Engineer: The target is a CAP-Gly domain-containing protein from Micromonosporaceae: MDRDDADRYPYRDRDLERVRPSELRVGDLVAHAGPAGSRMYCGDPVTFVAWAGFDPTWNCDTYRVEYRARWGEGYFVNPDRMHVYRVKTASEA

The starting antibody Fv, numbered sequentially along each chain: VH: QVQLVQSGAEVKKPGASVKVSCKASGYTFTKYYIQWVRQAPGQGLEWMGEINPDNGNTEYTENFKDRVTMTRDTSTSTVYMELSSLRSEDTAVYYCARGFKLPGGPILLDVWGQGTLVTVSS VL: DIQMTQSPSSLSASVGDRVTITCGASENTIAEVNWYQQKPGKAPKLLIYGDDNLKDGVPSRFSGSGSGTDFTLTISSLQPEDFATYYCQNSHFGVITFGQGTKVEIK

In silico complex, binder last:
Amino acid sequence: MDRDDADRYPYRDRDLERVRPSELRVGDLVAHAGPAGSRMYCGDPVTFVAWAGFDPTWNCDTYRVEYRARWGEGYFVNPDRMHVYRVKTASEA
Amino acid sequence: QVQLVQSGAEVKKPGASVKVSCKASGYTFTKYYIQWVRQAPGQGLEWMGEINPDNGNTEYTENFKDRVTMTRDTSTSTVYMELSSLRSEDTAVYYCARGFKLPGGPILLDVWGQGTLVTVSS
Amino acid sequence: DIQMTQSPSSLSASVGDRVTITCGASENTIAEVNWYQQKPGKAPKLLIYGDDNLKDGVPSRFSGSGSGTDFTLTISSLQPEDFATYYCQNSHFGVITFGQGTKVEIK
């Protein structure tokens, strides 16, 4: 175990909030897990959010979210009923 | 009508390989991950791994990473799971399922194939 | 790795009974729990996702609750078609873990 993992994954459960994919905005940090069981997370900046069609199986809209990870570009397309996690904005207590 | 239709039952000897197909229909094939889950007789569900049909990227569990290969053919909307070096303990029903890989969130399996029985016996 | 432990492993109940199945996670995670129903010879069927969201087409007698490490599936009034095995499922960032299953049998 080295300090690069702690630097790469600085967030903890308390730093995260549940949001719908449609609520993400460019610049939000979408959370990704570090080592399994560690409960440490990174935040990857969202670069693009758009409606991706209605899914009749889920009976709801889906959204494509693109993000920039340390190792490259990533994306997901998910029903808006499925929450994801973003890093809370630092603000008042 | 979203469907996953799997290939038929297989009987194999120890040491052989099996390749199970899973054909998707009723949705945009590259939009969702396909997960593979097996169930030995009288046992629970065991996740084996997943494939992203958009780019072919795979993730396998430690128990299977040395023996499993997942591939896809976008022209036929079909994924394949090949398990090698079969043992009698690999006797199980093998399911493909459509799922979501969410950053920081749950992976859920909303549509399942009918299952493929693979029997490994001497 | 997160372990999901279901309780009980099996139960016998009569039509009309209220049935409660619990699922305990070995660690608190932000990941939510999904519930599946499986009848003999059939593939599992998603009932509940994200702890408490009912999948479209699933009867309202099914409900989910819980958070942290303790999650519950409840069938408010058991029907003949509900005799099945139920699985909880957690995913901790790309790792899917199922509970061992709870078999609900007719009394």

Analyst: Every structure and binding effect here is a computed prediction, not a measurement.

Engineer: What does heavy-chain Leu108→Ile + light-chain Asn28→His do?

Analyst: The starting design has no reliable pose, so the old contacts are unknown. Predicted stability is about the same, and this mutant cannot be placed reliably either. The start stays.

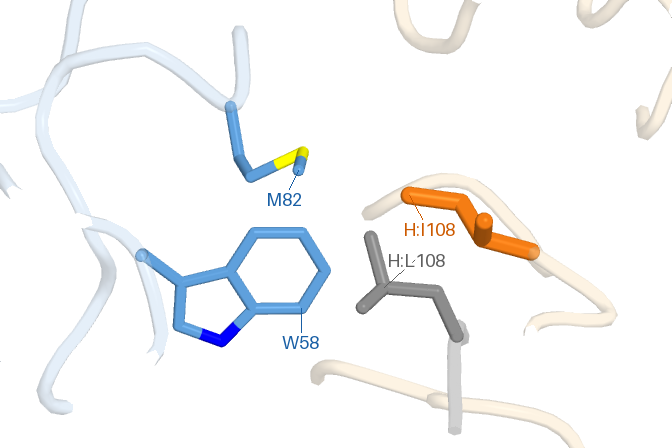
Heavy-chain Leu108→Ile with target Trp58 and Met82, showing the old side chain gray, the new orange and the target blue. Throughout, dashed lines are the polar contacts of just the one model drawn; a bond that most other predictions lack is treated as absent in the text.

Engineer: And heavy-chain Gly104→Lys + light-chain Glu32→Arg + light-chain Tyr49→Phe?

Analyst: This mutant is predicted to destabilize the complex and is dropped. With both poses uncertain, contacts cannot say why.

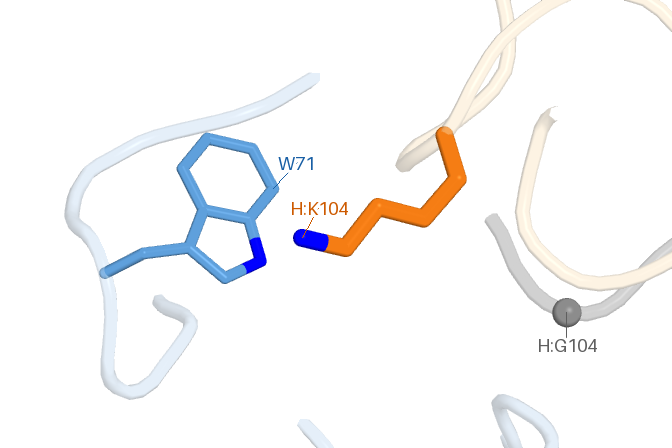
Heavy-chain Gly104→Lys with target Trp71, the old binder overlaid on the new pose.

Engineer: What about heavy-chain Val111→Ile + light-chain Glu32→Asp + light-chain Phe93→Tyr?

Analyst: These conservative changes leave predicted stability essentially unchanged and the pose unresolved. The start remains the best design so far.

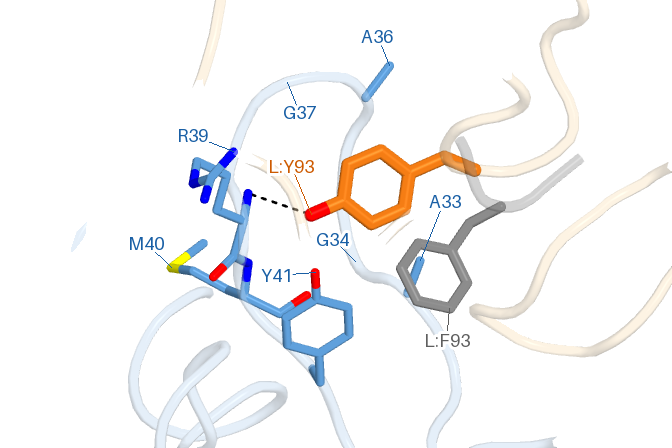
Light-chain Phe93→Tyr with target Ala33, Arg39, Met40 and Tyr41.

Engineer: How does heavy-chain Phe100→Pro + Pro103→Tyr + Asp110→Asn fare, all in CDR-H3?

Analyst: It is predicted to stabilize the complex and becomes the best design so far. A credible pose appears. Heavy-chain Tyr103 lies against target His32, Asp44, Tyr67 and Phe76, hydrogen-bonding to Asp44. Heavy-chain Pro100 meets target Trp58 and Met82, and heavy-chain Asn110 touches the same tryptophan. Tyrosine plausibly suits an aromatic patch containing an acid, but the changes share the credit.

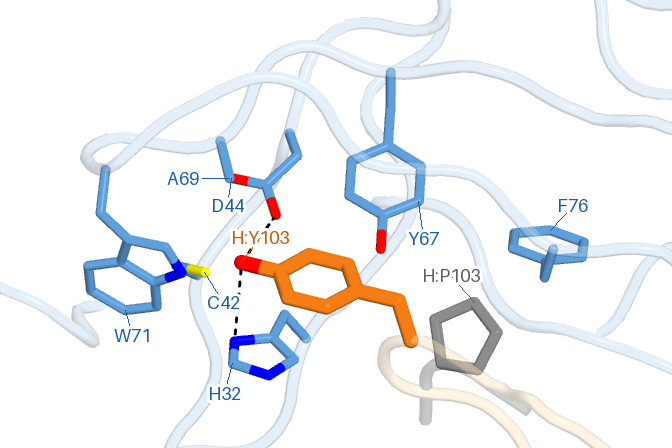
Heavy-chain Pro103→Tyr with target His32, Asp44, Tyr67 and Phe76.

Engineer: Next is heavy-chain Pro106→Asp + heavy-chain Leu108→Lys + light-chain Val95→Thr. The proline touches target Met82, the leucine Trp58 and Met82, and the valine Ala36.

Analyst: Together they are predicted to stabilize the complex, and all carry forward. Heavy-chain Asp106 hydrogen-bonds to target Tyr85 and, backbone to backbone, His83. The lysine keeps the leucine's partners, while the threonine only grazes the target. Heavy-chain Asn110 gains hydrogen bonds to target Thr57 and Trp58, so better polar pairing along CDR-H3 may be responsible.

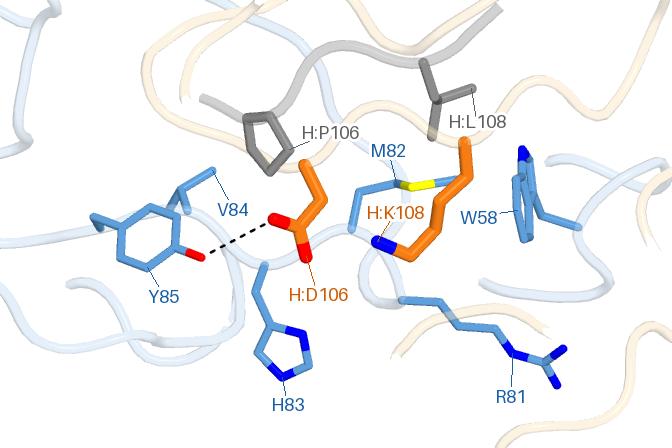
Heavy-chain Pro106→Asp + Leu108→Lys with target Trp58, Met82, His83 and Tyr85.

Engineer: What of heavy-chain Gly99→Ser + light-chain His92→Pro? The glycine has no lasting contact, while the CDR-L3 histidine hydrogen-bonds to target Asp13 and Tyr41.

Analyst: The pair is predicted to destabilize the complex and is set aside. Neither new residue holds a target contact. Proline cannot reproduce histidine's hydrogen bonds, a likely cost.

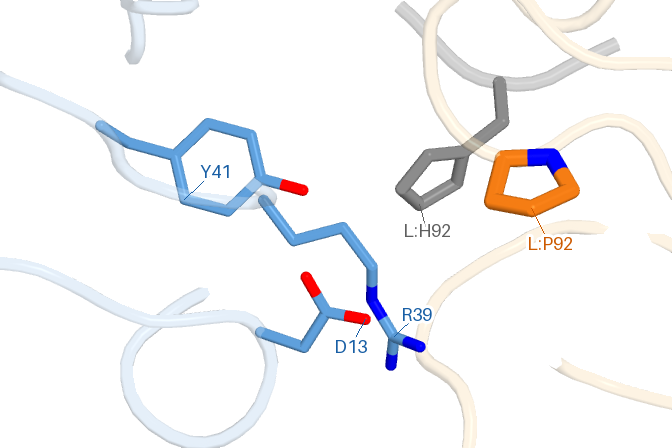
Light-chain His92→Pro with target Asp13, Arg39 and Tyr41.

Engineer: Take heavy-chain Tyr103→Pro + light-chain Lys55→Glu + light-chain His92→Phe. The tyrosine occupies the target's aromatic patch, the lysine contacts target Trp58 and the Thr57 backbone, and the histidine bonds to target Asp13 and Tyr41.

Analyst: The prediction is a destabilized complex, so nothing is kept. Proline still touches target Val30, Tyr67 and Phe76, glutamate Trp58, and phenylalanine Tyr41. Each position loses its hydrogen bonding, suggesting that packing alone is a poor substitute.

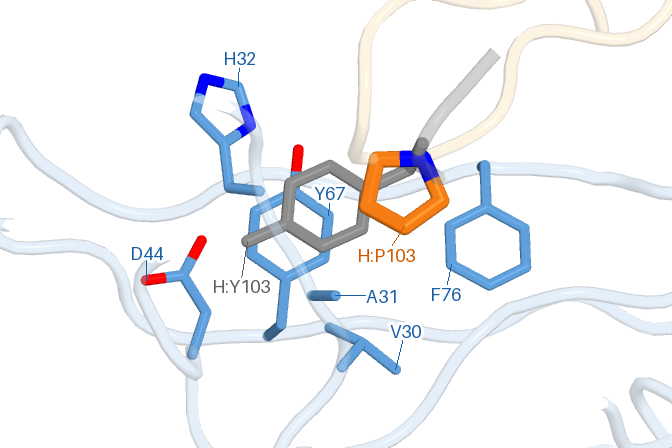
Heavy-chain Tyr103→Pro with target Val30, His32, Asp44, Tyr67 and Phe76.

Engineer: And heavy-chain Tyr32→Met + Pro100→Tyr + Asn110→Ile? The CDR-H1 tyrosine bonds to target Asp55 and rests on Pro79, the proline touches target Met82, and the asparagine bonds to target Thr57 and Trp58.

Analyst: This mutant is predicted to destabilize the complex greatly and is discarded. No dependable pose remains. Lost polar groups or added bulk in CDR-H3 could contribute.

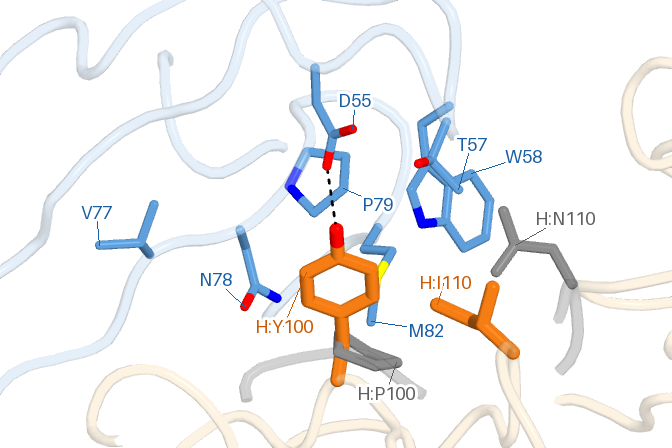
Heavy-chain Pro100→Tyr + Asn110→Ile with target Thr57, Trp58 and Met82.

Engineer: What about heavy-chain Lys31→His + Asp106→Thr? The CDR-H1 lysine bonds to target Thr62 and touches Val77, and the aspartate bonds to target His83 and Tyr85.

Analyst: They are predicted to stabilize the complex greatly, giving a new best design so far. Local contacts don't explain it: histidine keeps only target Val77, and threonine just brushes Tyr85. Elsewhere, light-chain Ile30 gains backbone hydrogen bonds to target Asp13 and Arg18, and light-chain Asp51 forms a salt bridge with that arginine. The light chain may be settling more favorably.

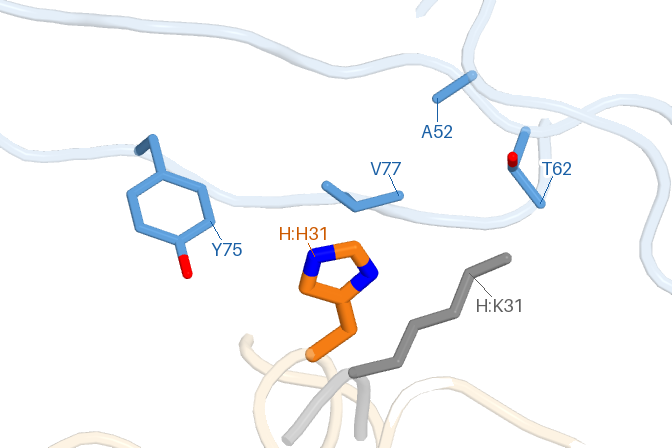
Heavy-chain Lys31→His with target Thr62, Tyr75 and Val77.

Engineer: Consider heavy-chain Asn110→Tyr + light-chain Tyr49→Lys + light-chain Asp51→Leu. The asparagine bonds to target Thr57 and Trp58, the framework tyrosine lies against target Trp58 and Arg81, and the aspartate pairs with target Arg18.

Analyst: Strong destabilization is predicted, so these are dropped. The pose becomes uncertain. Leucine cannot form the salt bridge, and lysine might be repelled by target Arg81.

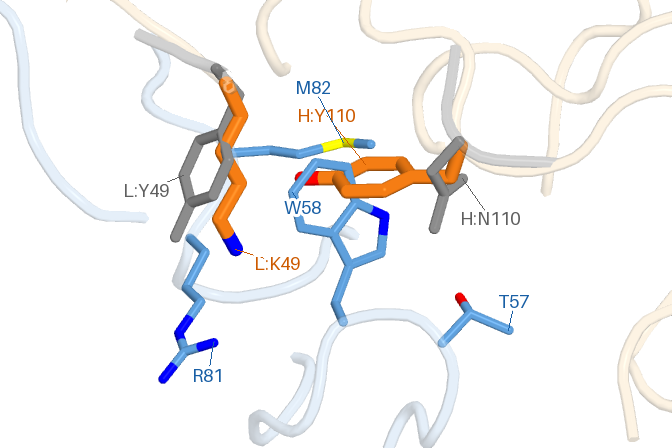
Heavy-chain Asn110→Tyr + light-chain Tyr49→Lys, overlaid on the earlier pose, with target Thr57, Trp58 and Arg81.

Engineer: How about heavy-chain Leu102→Ile + heavy-chain Asn110→Thr + light-chain Ile30→His? The leucine only skims the target, the asparagine has those same bonds, and the CDR-L1 isoleucine nestles among target Asp13, Leu16, Glu17, Arg18 and Tyr85.

Analyst: The set is predicted to destabilize the complex severely and is not kept. There is no trustworthy pose to inspect. Threonine may be too short for asparagine's bonds, and histidine may fit the isoleucine's site poorly.

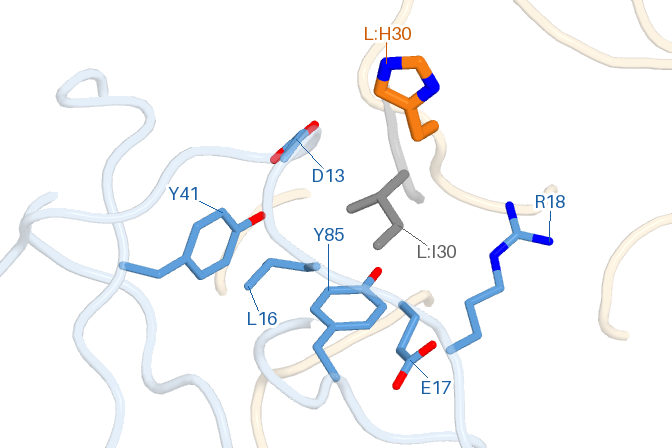
Light-chain Ile30→His, overlaid on the earlier pose, with target Asp13, Leu16, Arg18 and Tyr85.

Engineer: And heavy-chain Gly105→Thr + heavy-chain Asn110→His + light-chain Ile30→Leu? The glycine grazes target His83 and Tyr85, and the others sit as just described.

Analyst: A large predicted destabilization rules this mutant out. Threonine meets target Tyr85, while histidine bonds to Trp58 but no longer Thr57. Leucine trades the backbone bonds with target Asp13 and Arg18 for bonding to Tyr85. Heavy-chain Val2, Arg98 and Val111 also lose contacts with target Thr57, so exact side-chain shape seems to matter.

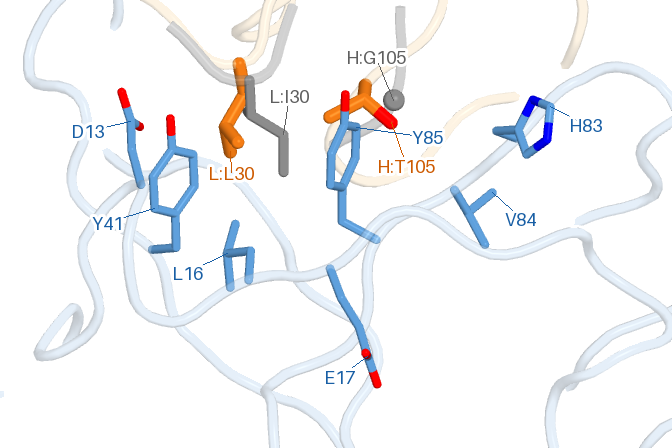
Light-chain Ile30→Leu + heavy-chain Gly105→Thr with target Asp13, Leu16, His83 and Tyr85.

Engineer: Next is heavy-chain Tyr32→Asp + light-chain Asp56→Ser + light-chain Phe93→Val. The tyrosine contacts target Asp55 and Pro79, the aspartate bonds to target Asn59 and pairs with Arg81, and the phenylalanine covers target Ala33, Arg39, Met40 and Tyr41.

Analyst: These are predicted to destabilize the complex sharply and are left behind. Heavy-chain Asp32 has no steady partner, and the serine merely brushes target Thr57. Valine reaches target Ala33, Tyr41 and Tyr85 but loses Arg39 and Met40. The missing salt bridge and aromatic rings probably contribute.

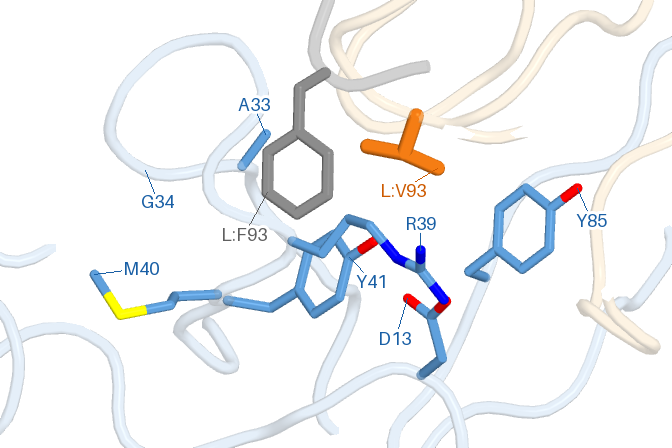
Light-chain Phe93→Val with target Ala33, Arg39, Met40, Tyr41 and Tyr85.

Engineer: What does heavy-chain Tyr32→Asn + Lys101→Leu do? The tyrosine has those same partners, and the lysine lightly touches target Tyr75, Phe76 and Asn78.

Analyst: The complex is predicted to be greatly destabilized, so neither stays. Asparagine makes no lasting contact, and leucine remains peripheral. Tyrosine's length may be needed to reach target Asp55 while its ring covers Pro79.

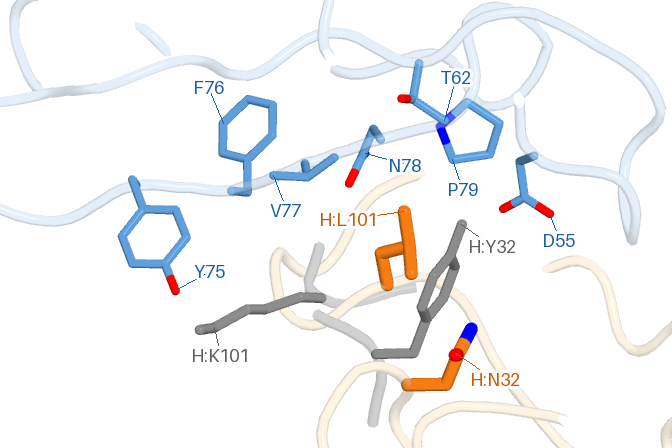
Heavy-chain Tyr32→Asn + Lys101→Leu with target Asp55, Val77, Asn78 and Pro79.

Engineer: And light-chain Tyr49→Trp + Asp51→Tyr? The old residues respectively touch target Trp58 and Arg81, and pair with target Arg18.

Analyst: This pair is predicted to destabilize the complex strongly and is dropped. Tryptophan keeps those contacts and adds target Met82, but the new tyrosine finds no steady partner. Light-chain Ile30 also loses its backbone bonds, pointing to a weakened hold around target Arg18.

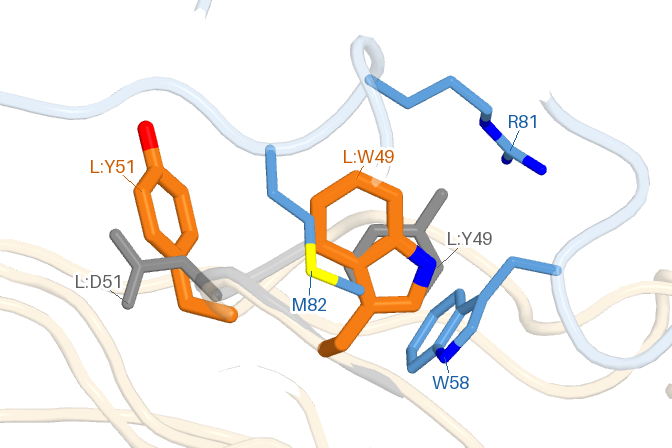
Light-chain Tyr49→Trp + Asp51→Tyr with target Trp58, Arg81 and Met82, the old binder overlaid on the new pose.

Engineer: What of heavy-chain Arg98→Lys + Gly105→Asn? The arginine forms a salt bridge with target Asp55 and bonds to Thr57, while the glycine skims target His83 and Tyr85.

Analyst: It is predicted to destabilize the complex greatly, so the best design so far stands. Asparagine bonds to target Tyr85, but lysine only grazes Thr57 and Trp58. Positive charge alone may not replace arginine's reach and branched hydrogen-bonding group.

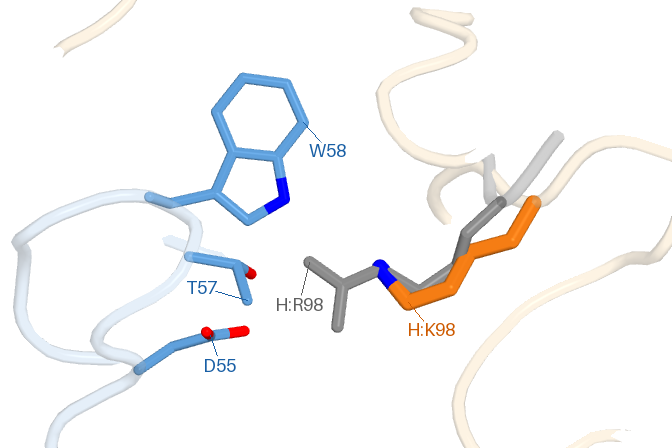
Heavy-chain Arg98→Lys with target Asp55, Thr57 and Trp58.

Engineer: How does heavy-chain Lys108→Phe + heavy-chain Asn110→Asp + light-chain Ala31→Ile fare? The lysine rests on target Trp58 and Met82, the asparagine bonds to target Thr57 and Trp58, and the alanine brushes target Arg18 and Tyr85.

Analyst: Severe destabilization is predicted, and the mutant is discarded. The binder shifts. Phenylalanine keeps the lysine's partners and isoleucine gains a backbone bond to target Arg18, but aspartate scarcely reaches Trp58. Losing asparagine's neutral amide, which both donates and accepts hydrogen bonds, is a plausible cause.

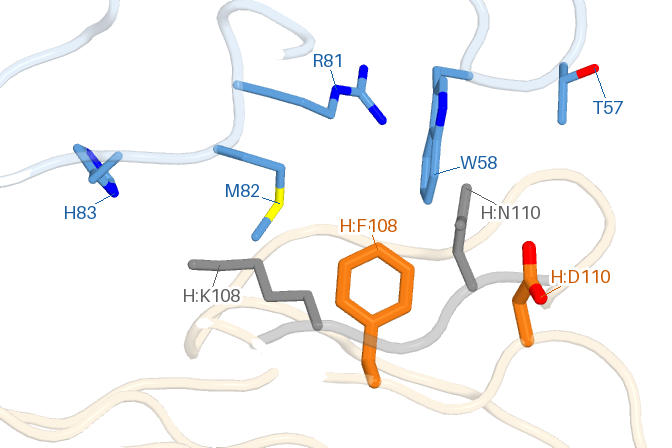
Heavy-chain Lys108→Phe + Asn110→Asp with target Thr57, Trp58 and Met82.

Engineer: Which design is best overall?

Analyst: The one carrying heavy-chain Lys31→His + Phe100→Pro + Pro103→Tyr + Pro106→Thr + Leu108→Lys + Asp110→Asn, with light-chain Val95→Thr. Its complex is predicted to be far more stable than the starting one, with moderate confidence in the interface.

Its sequence: VH: QVQLVQSGAEVKKPGASVKVSCKASGYTFTHYYIQWVRQAPGQGLEWMGEINPDNGNTEYTENFKDRVTMTRDTSTSTVYMELSSLRSEDTAVYYCARGPKLYGGTIKLNVWGQGTLVTVSS VL: DIQMTQSPSSLSASVGDRVTITCGASENTIAEVNWYQQKPGKAPKLLIYGDDNLKDGVPSRFSGSGSGTDFTLTISSLQPEDFATYYCQNSHFGTITFGQGTKVEIK

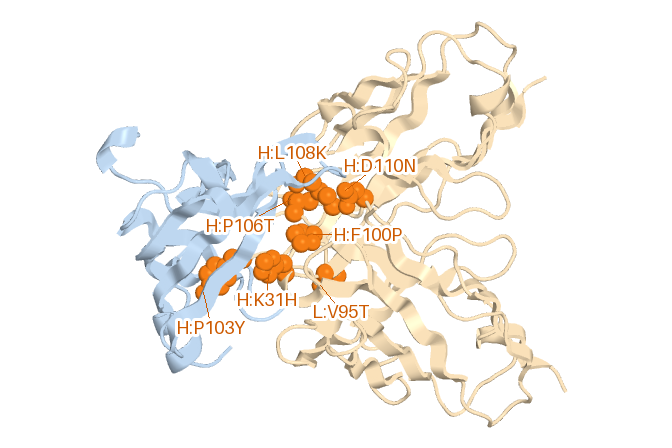
The whole final complex, target pale blue and binder pale orange, with side chains that differ from the start as orange spheres.

Engineer: What does this target want from a binder?

Analyst: No change appears alone, so each preference is an inference. In the heavy chain, the predictions favor Tyr103, an aromatic ring with a hydroxyl, beside target Asp44, Tyr67 and Phe76. They favor heavy-chain Tyr32 and Arg98 reaching target Asp55, and the amide of heavy-chain Asn110 at target Thr57 and Trp58.

In the light chain, they favor branched Ile30 against target Leu16, acidic Asp51 and Asp56 facing target Arg18 and Arg81, hydrogen-bonding His92 at target Asp13, and aromatic Phe93 over target Met40 and Tyr41.

They argue against shrinking those aromatic residues, trading salt bridges for extra packing, or assuming that a similar side chain will do at heavy-chain Arg98, heavy-chain Asn110 or light-chain Ile30.